# Substitutions at a nanobody interface

The target is a dinitrogenase iron-molybdenum cofactor biosynthesis domain-containing protein from Spirochaetaceae.

Target sequence: MIIGIPVKEKGADPLIDERFGRCNYFCIIDDKEQITFLENSAKDQASGAGGQSVKLLADEDVDTIISPHIGPKAMDAIKLLNINVFSLGDSITVTQALKNIKAGKLELVDSEKKGLKRV

Starting nanobody, numbered sequentially along the chain: QVQLQESGGGLVQAGESLRLSCAASGGTSSIQVMGWFRQAPGKEREFVASIVLEINLKYAMDFVKGRFTISRDNSKNTLYLQMNSLKPEDTAVYYCAAADSTEYFDRKEYYDYWGQGTQVTVSS

Predicted complex (target, then binder):
Amino acid sequence: MIIGIPVKEKGADPLIDERFGRCNYFCIIDDKEQITFLENSAKDQASGAGGQSVKLLADEDVDTIISPHIGPKAMDAIKLLNINVFSLGDSITVTQALKNIKAGKLELVDSEKKGLKRV
Amino acid sequence: QVQLQESGGGLVQAGESLRLSCAASGGTSSIQVMGWFRQAPGKEREFVASIVLEINLKYAMDFVKGRFTISRDNSKNTLYLQMNSLKPEDTAVYYCAAADSTEYFDRKEYYDYWGQGTQVTVSS
């Protein structure tokens, strides 16, 4: 599981940014539980920042996103790329979000239904 | 009382490796983070790397990425720093530290317990 989280700044335990497509950085936690940061080059686009942000994360092999809000265009890209999205719940920092996902306390937004996807 | 004891420092040539160890003892059940700091002569103590113990989350400064690896014993009482490709600029006293909180675990002010330090000297 390689996790991407929108954050306000680089650091050890950064604050999560409410703006998925407009955040300054993505915090990436790799399969060895190591933190790296990706600068969000899409943040200043006139439009489509959310969808482009998803592509940037997918290029880093991110398969899981934790974010407070993701717009419908970003969700379309997420669905096409088979990325899982978890809602943030009460978390405000990266460490809090990671503890909560490991504890099963975060809600999966977009794929746990068995069978065919609707419409 | 939490006590931290570093070992494994010494004198090495540039390009060589050292492994630092830190044994934690006492009332260690409150510890949430363990990490390494270093202080070169005339400089402030600076963050190197840490582990958030519950989730095994690792963070290291850019200047050591790819060269230093932080890890811990399965018993959770011993922290390690594997230092590869050592440079003269890595010469410092290395301190083990631990914190009861995960807040700002790259900042020395948020660490509650400190070892005495171990000297690492890298000659050219």

All structures and binding effects described here are computed, not measured.

## The hydrophobic residues of CDR2

Trial 1 makes I55F and L57R in the binder. I55 rests against the target's helical L98, K99 and K102, with a backbone hydrogen bond to K102, while L57 touches target I29, I35 and L98. With these substitutions, interaction is predicted to be strongly disfavoured relative to the start. No reliable bound arrangement emerges. A charge among hydrophobic side chains is a plausible cause, but the larger ring at 55 could also contribute.

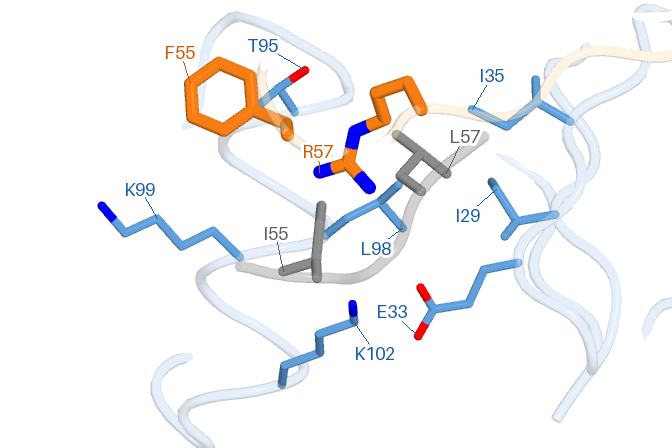
I55F and L57R near target I29, I35, L98, K99 and K102, with old side chains gray, new ones orange and target residues blue. These views use one predicted model apiece and draw its polar contacts as dashes; the text goes by what most predictions agree on, which may be fewer bonds.

## CDR3 and its CDR2 neighbours

Trial 2 makes F105W, where the binder's phenylalanine lies against A12 and D13 in a target loop. Predicted binding improves, and this becomes the best design so far. W105 keeps those contacts, reaches target I35 and hydrogen-bonds to target T95, which binder V52 now touches too. The indole probably helps by offering both a broader surface and an NH donor that phenylalanine lacks.

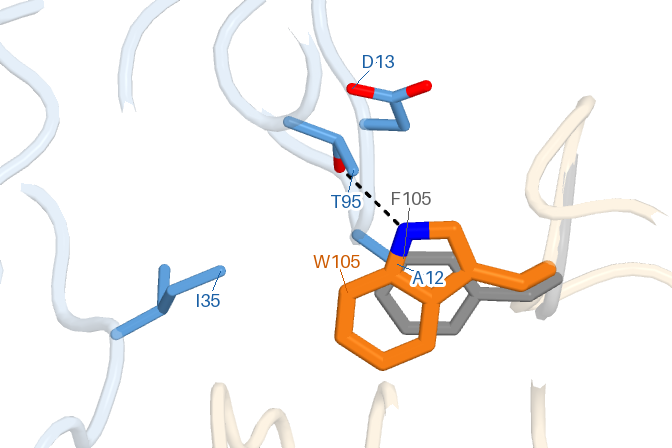
F105W beside target A12, D13, I35 and T95.

Trial 3 combines N56W with W105F. N56 only grazes target K32 and E33, whereas W105 has the contacts just described. The pair sharply reduces predicted binding, and the binder cannot be placed with confidence. Because the starting design has a defined interface with F105, suspicion falls mainly on N56W.

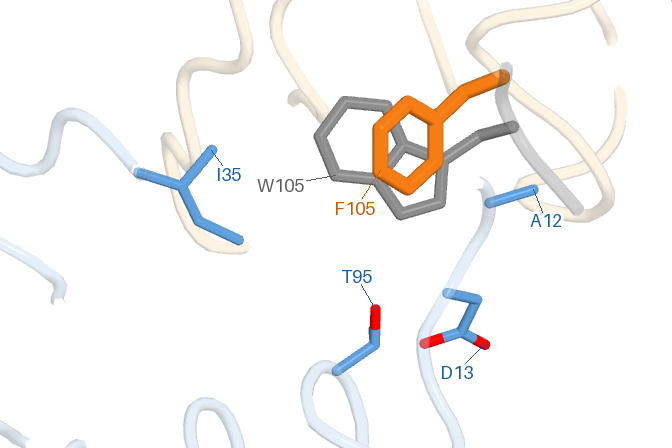
W105F beside target A12, D13, I35 and T95.

Trial 4 makes T102V, replacing a hydroxyl with a methyl on a residue that touches target T95. Interaction is predicted to be disfavoured compared with the best design so far. V102 merely brushes target D13, and T95 loses both its contact with binder V52 and its hydrogen bond with W105, although binder E54 gains packing against target K99. The small change seems to shift the surrounding interface.

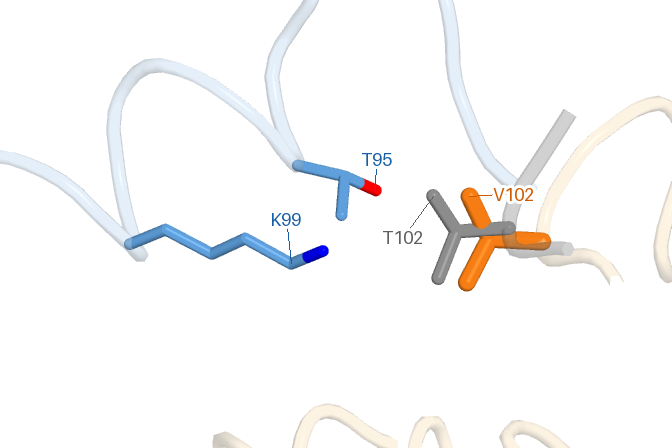
T102V near target T95 and K99.

Trial 5 pairs E54W with D106V. E54 forms a salt bridge with target K99, and D106 sits against target A12 and hydrogen-bonds to its backbone. Modelled binding deteriorates greatly, leaving no dependable structure. Neither new side chain can make the polar interaction it replaces, so either loss could be responsible.

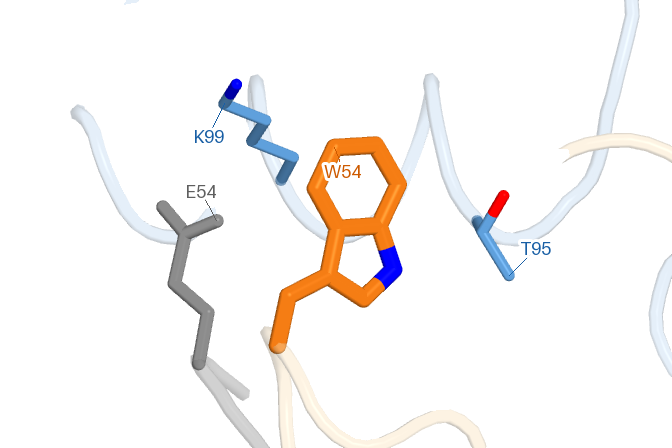
E54W near target T95 and K99.

## CDR2 along the target's helix and strand

Trial 6 makes I55E at the binder's contact with target L98, K99 and K102. This greatly reduces predicted binding, and no convincing complex forms. Glutamate might look attractive beside two lysines, but their side chains have long hydrocarbon stems. Together with L98, these probably favour a nonpolar partner.

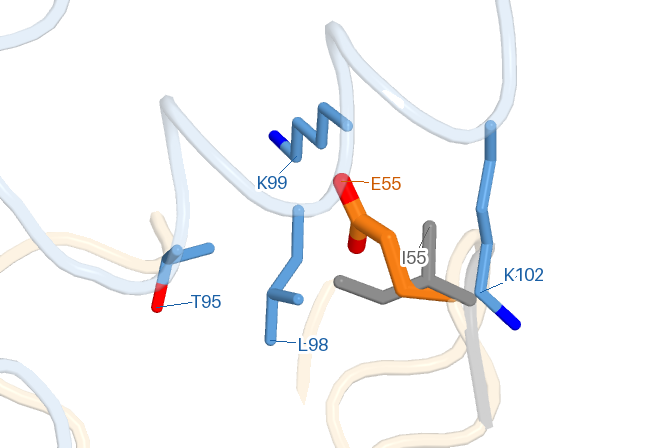
I55E laid onto the earlier design's pose, with target T95, L98, K99 and K102.

Trial 7 makes K58E. K58 shares backbone hydrogen bonds with target E33 and I35, as neighbouring strands do. It also hydrogen-bonds to the target's K32 backbone, touches Q34 and forms a salt bridge with E33. Interaction is predicted to be heavily disfavoured, with no settled binding geometry. Charge reversal likely turns attraction to E33 into repulsion, right beside the backbone pairing.

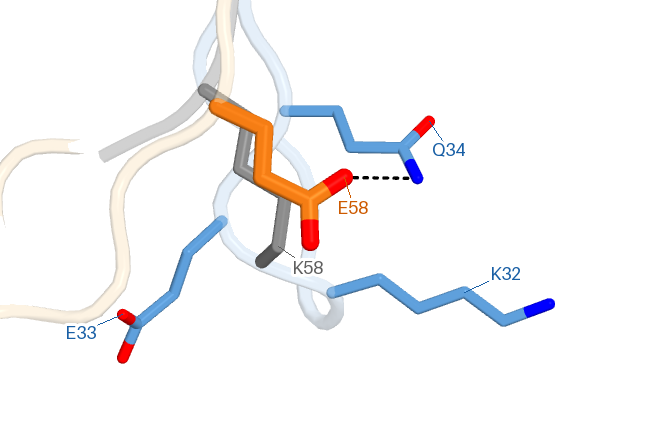
K58E beside target K32, E33 and Q34.

Trial 8 makes N56G, removing a side chain that only skims target K32 and E33. Computed binding deteriorates severely, and the binder's placement becomes uncertain. Such light contacts do not explain the result. One possibility is that glycine makes the CDR2 loop too flexible.

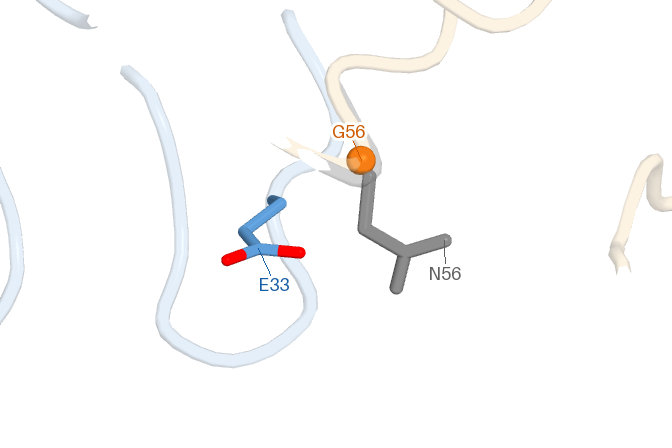
N56G near target E33.

Trial 9 combines L57T and K58L, changing the residue against target I29, I35 and L98 and its neighbour along target K32 to I35. Together they greatly reduce predicted binding and yield no trustworthy complex. Threonine offers less nonpolar surface and leucine cannot form a salt bridge, so both may contribute.

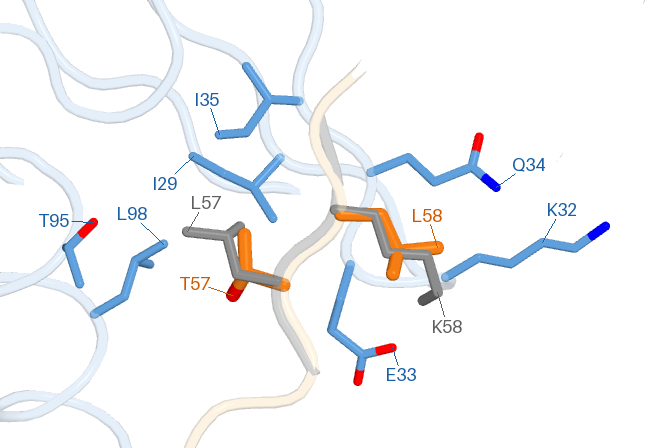
L57T and K58L laid onto the earlier design's pose, with target I29, K32, E33, Q34, I35 and L98.

Trial 10 makes N56Y, again at the light contact with target K32 and E33. Interaction is predicted to be strongly disfavoured, and no new contacts can be assigned. Both aromatic rings and glycine fare badly here, which suggests that asparagine supports the local loop shape.

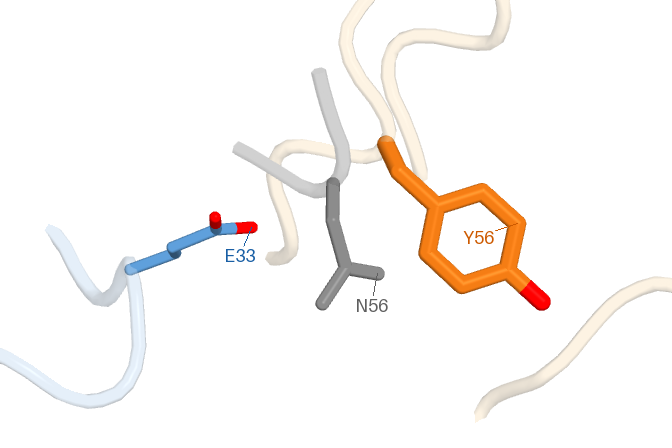
N56Y near target E33.

Trial 11 makes L57Q alone, facing target I29, I35 and L98. Predicted binding deteriorates sharply, without a credible bound structure. Glutamine is close to leucine in size, so the likely cost is burying a polar amide among side chains that cannot hydrogen-bond to it.

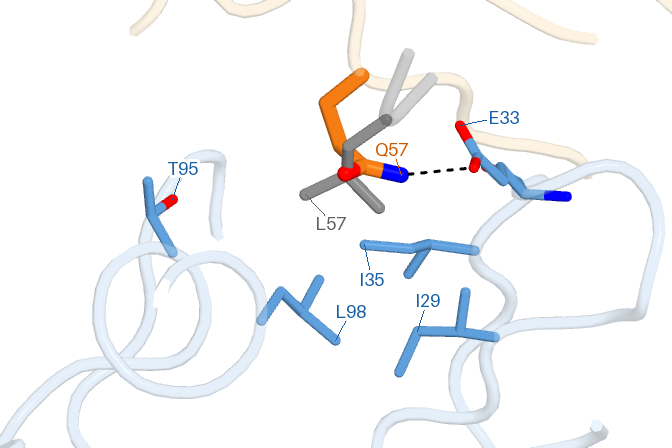
L57Q near target I29, I35 and L98.

Trial 12 makes E54A at the salt bridge to target K99. The substitution greatly reduces modelled binding, leaving the complex unresolved. Alanine is unlikely to clash, so this points to the lost carboxylate, which could also account for trial 5.

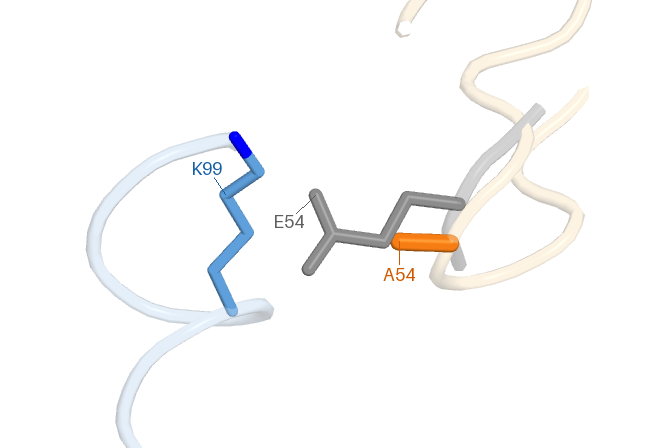
E54A beside target K99.

## Across CDR2 and CDR3

Trial 13 combines V52I and Y59F. V52 touches target T95, and Y59 nestles against target G11, A12, I35 and F37. Interaction is predicted to be strongly disfavoured, with no clear docking position. Crowding from the added carbon or loss of the tyrosine hydroxyl may matter, but this trial cannot separate the two.

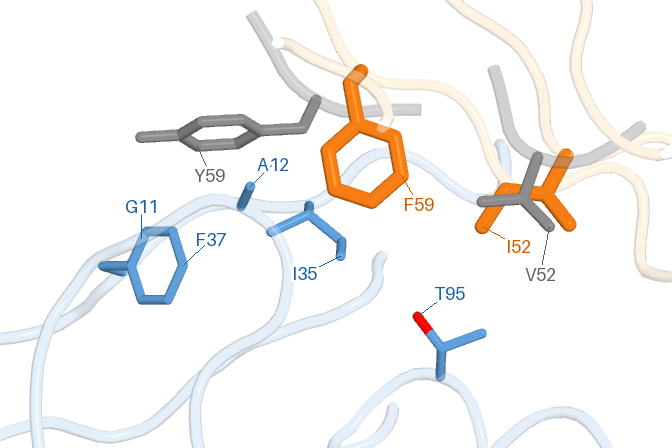
V52I and Y59F with target G11, A12, I35, F37 and T95.

Trial 14 pairs E54D with Y111F. E54 forms the salt bridge with target K99, while Y111 has no lasting contact with the target. Predicted binding improves, and both substitutions join F105W in the best design so far. D54 keeps the salt bridge, and F111 still makes no consistent contact. The shorter acid may hold its charge in place with less flexibility, though an indirect effect of F111 is also possible.

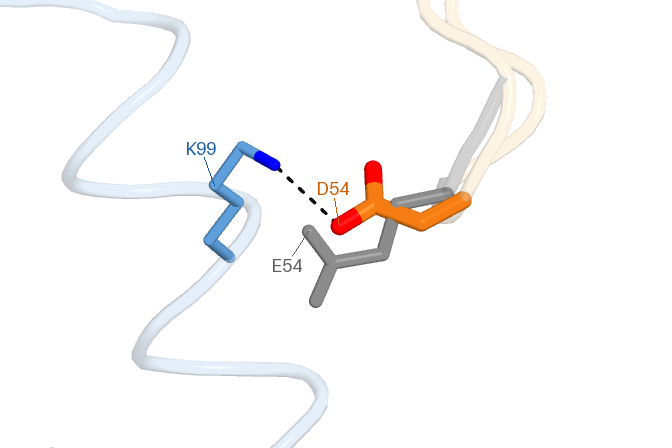
E54D beside target K99.

Trial 15 makes A99M and T102V. Binder A99 has no stable target contact, and T102 touches target T95. The pair leaves predicted binding about the same and is not carried forward. M99 gains no lasting contact, V102 meets target T95 and K99, and binder N56 loses a hydrogen bond to target E33 present in the best design so far. Given trial 4, the effect of valine seems to depend on the other substitutions present.

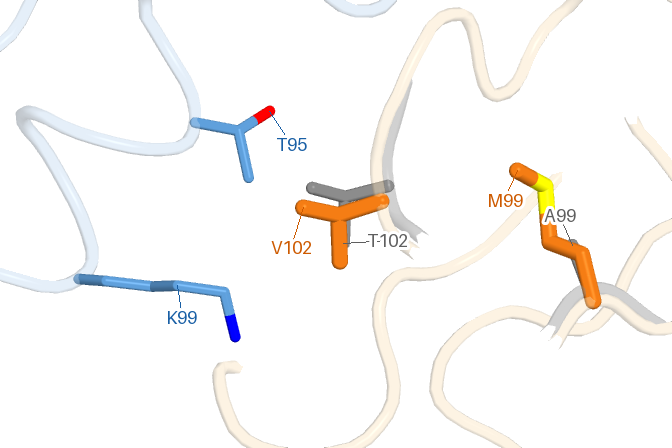
A99M and T102V with target T95 and K99.

Trial 16 combines L57F and W105F. At this stage L57 touches target I29 and I35, while W105 lies against target A12, D13 and I35 and hydrogen-bonds to T95 and the A12 backbone. Interaction is predicted to be heavily disfavoured, and no reliable complex results. Reversing the gain of trial 2 probably costs something, and a rigid ring at 57 may fit poorly.

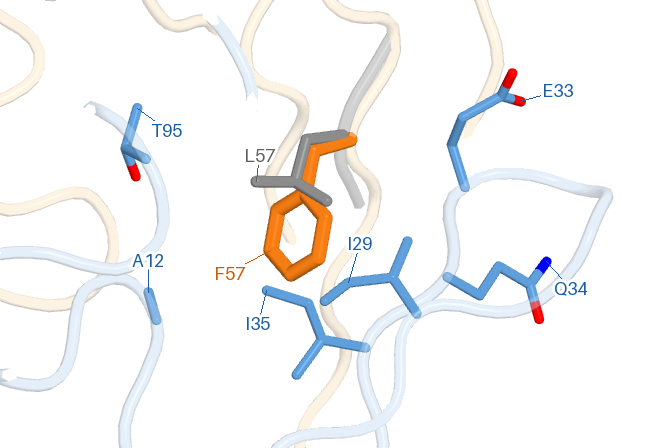
L57F laid onto the earlier design's pose, with target A12, I29, I35 and T95.

Trial 17 makes K58L and Y59L. K58 runs along target K32 to I35, and Y59 covers target G11, A12, I35 and F37. Computed binding deteriorates greatly, with no well-defined placement. Losing the lysine's amine, the tyrosine's broad ring, or both may loosen this stretch of CDR2.

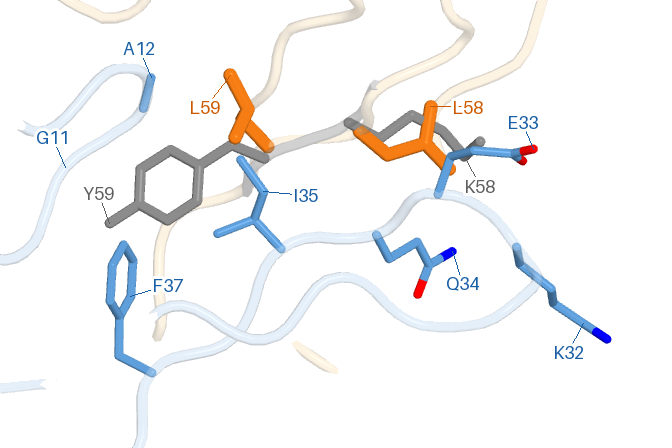
K58L and Y59L laid onto the earlier design's pose, with target G11, A12, K32 to I35 and F37.

## The whole interface

The best design overall comes from trial 14 and carries E54D, F105W and Y111F. It is predicted to bind far better than the start, with moderate confidence in the modelled interface.

Final sequence: QVQLQESGGGLVQAGESLRLSCAASGGTSSIQVMGWFRQAPGKEREFVASIVLDINLKYAMDFVKGRFTISRDNSKNTLYLQMNSLKPEDTAVYYCAAADSTEYWDRKEYFDYWGQGTQVTVSS

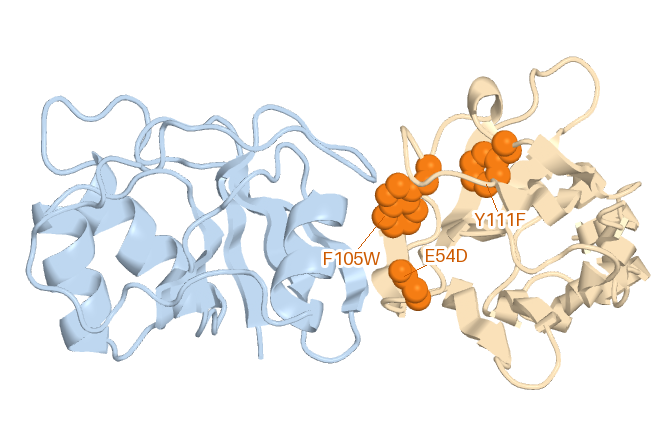
The final complex, with the target pale blue, the binder pale orange and side chains that differ from the start as orange spheres.

The predictions favour a binder whose CDR2 lies along the target's E33 to I35 strand and reaches its helix. They call for an acid at binder position 54 facing target K99, isoleucine at 55 against the helix, and leucine at 57 against target I29 and I35. They also favour keeping N56, K58 and, on the evidence of paired substitutions only, V52 and Y59.

In CDR3, the clearest predicted gain is tryptophan at 105, which spans the target's loop, strand and helix. Threonine is the safer choice at 102, and D106 is worth keeping for its modelled hydrogen bond to the target's A12 backbone, although it is never changed alone.

The predictions argue against removing the charge at 54, reversing it at 58, placing polar side chains at 55 or 57, and using glycine or a large aromatic residue at 56.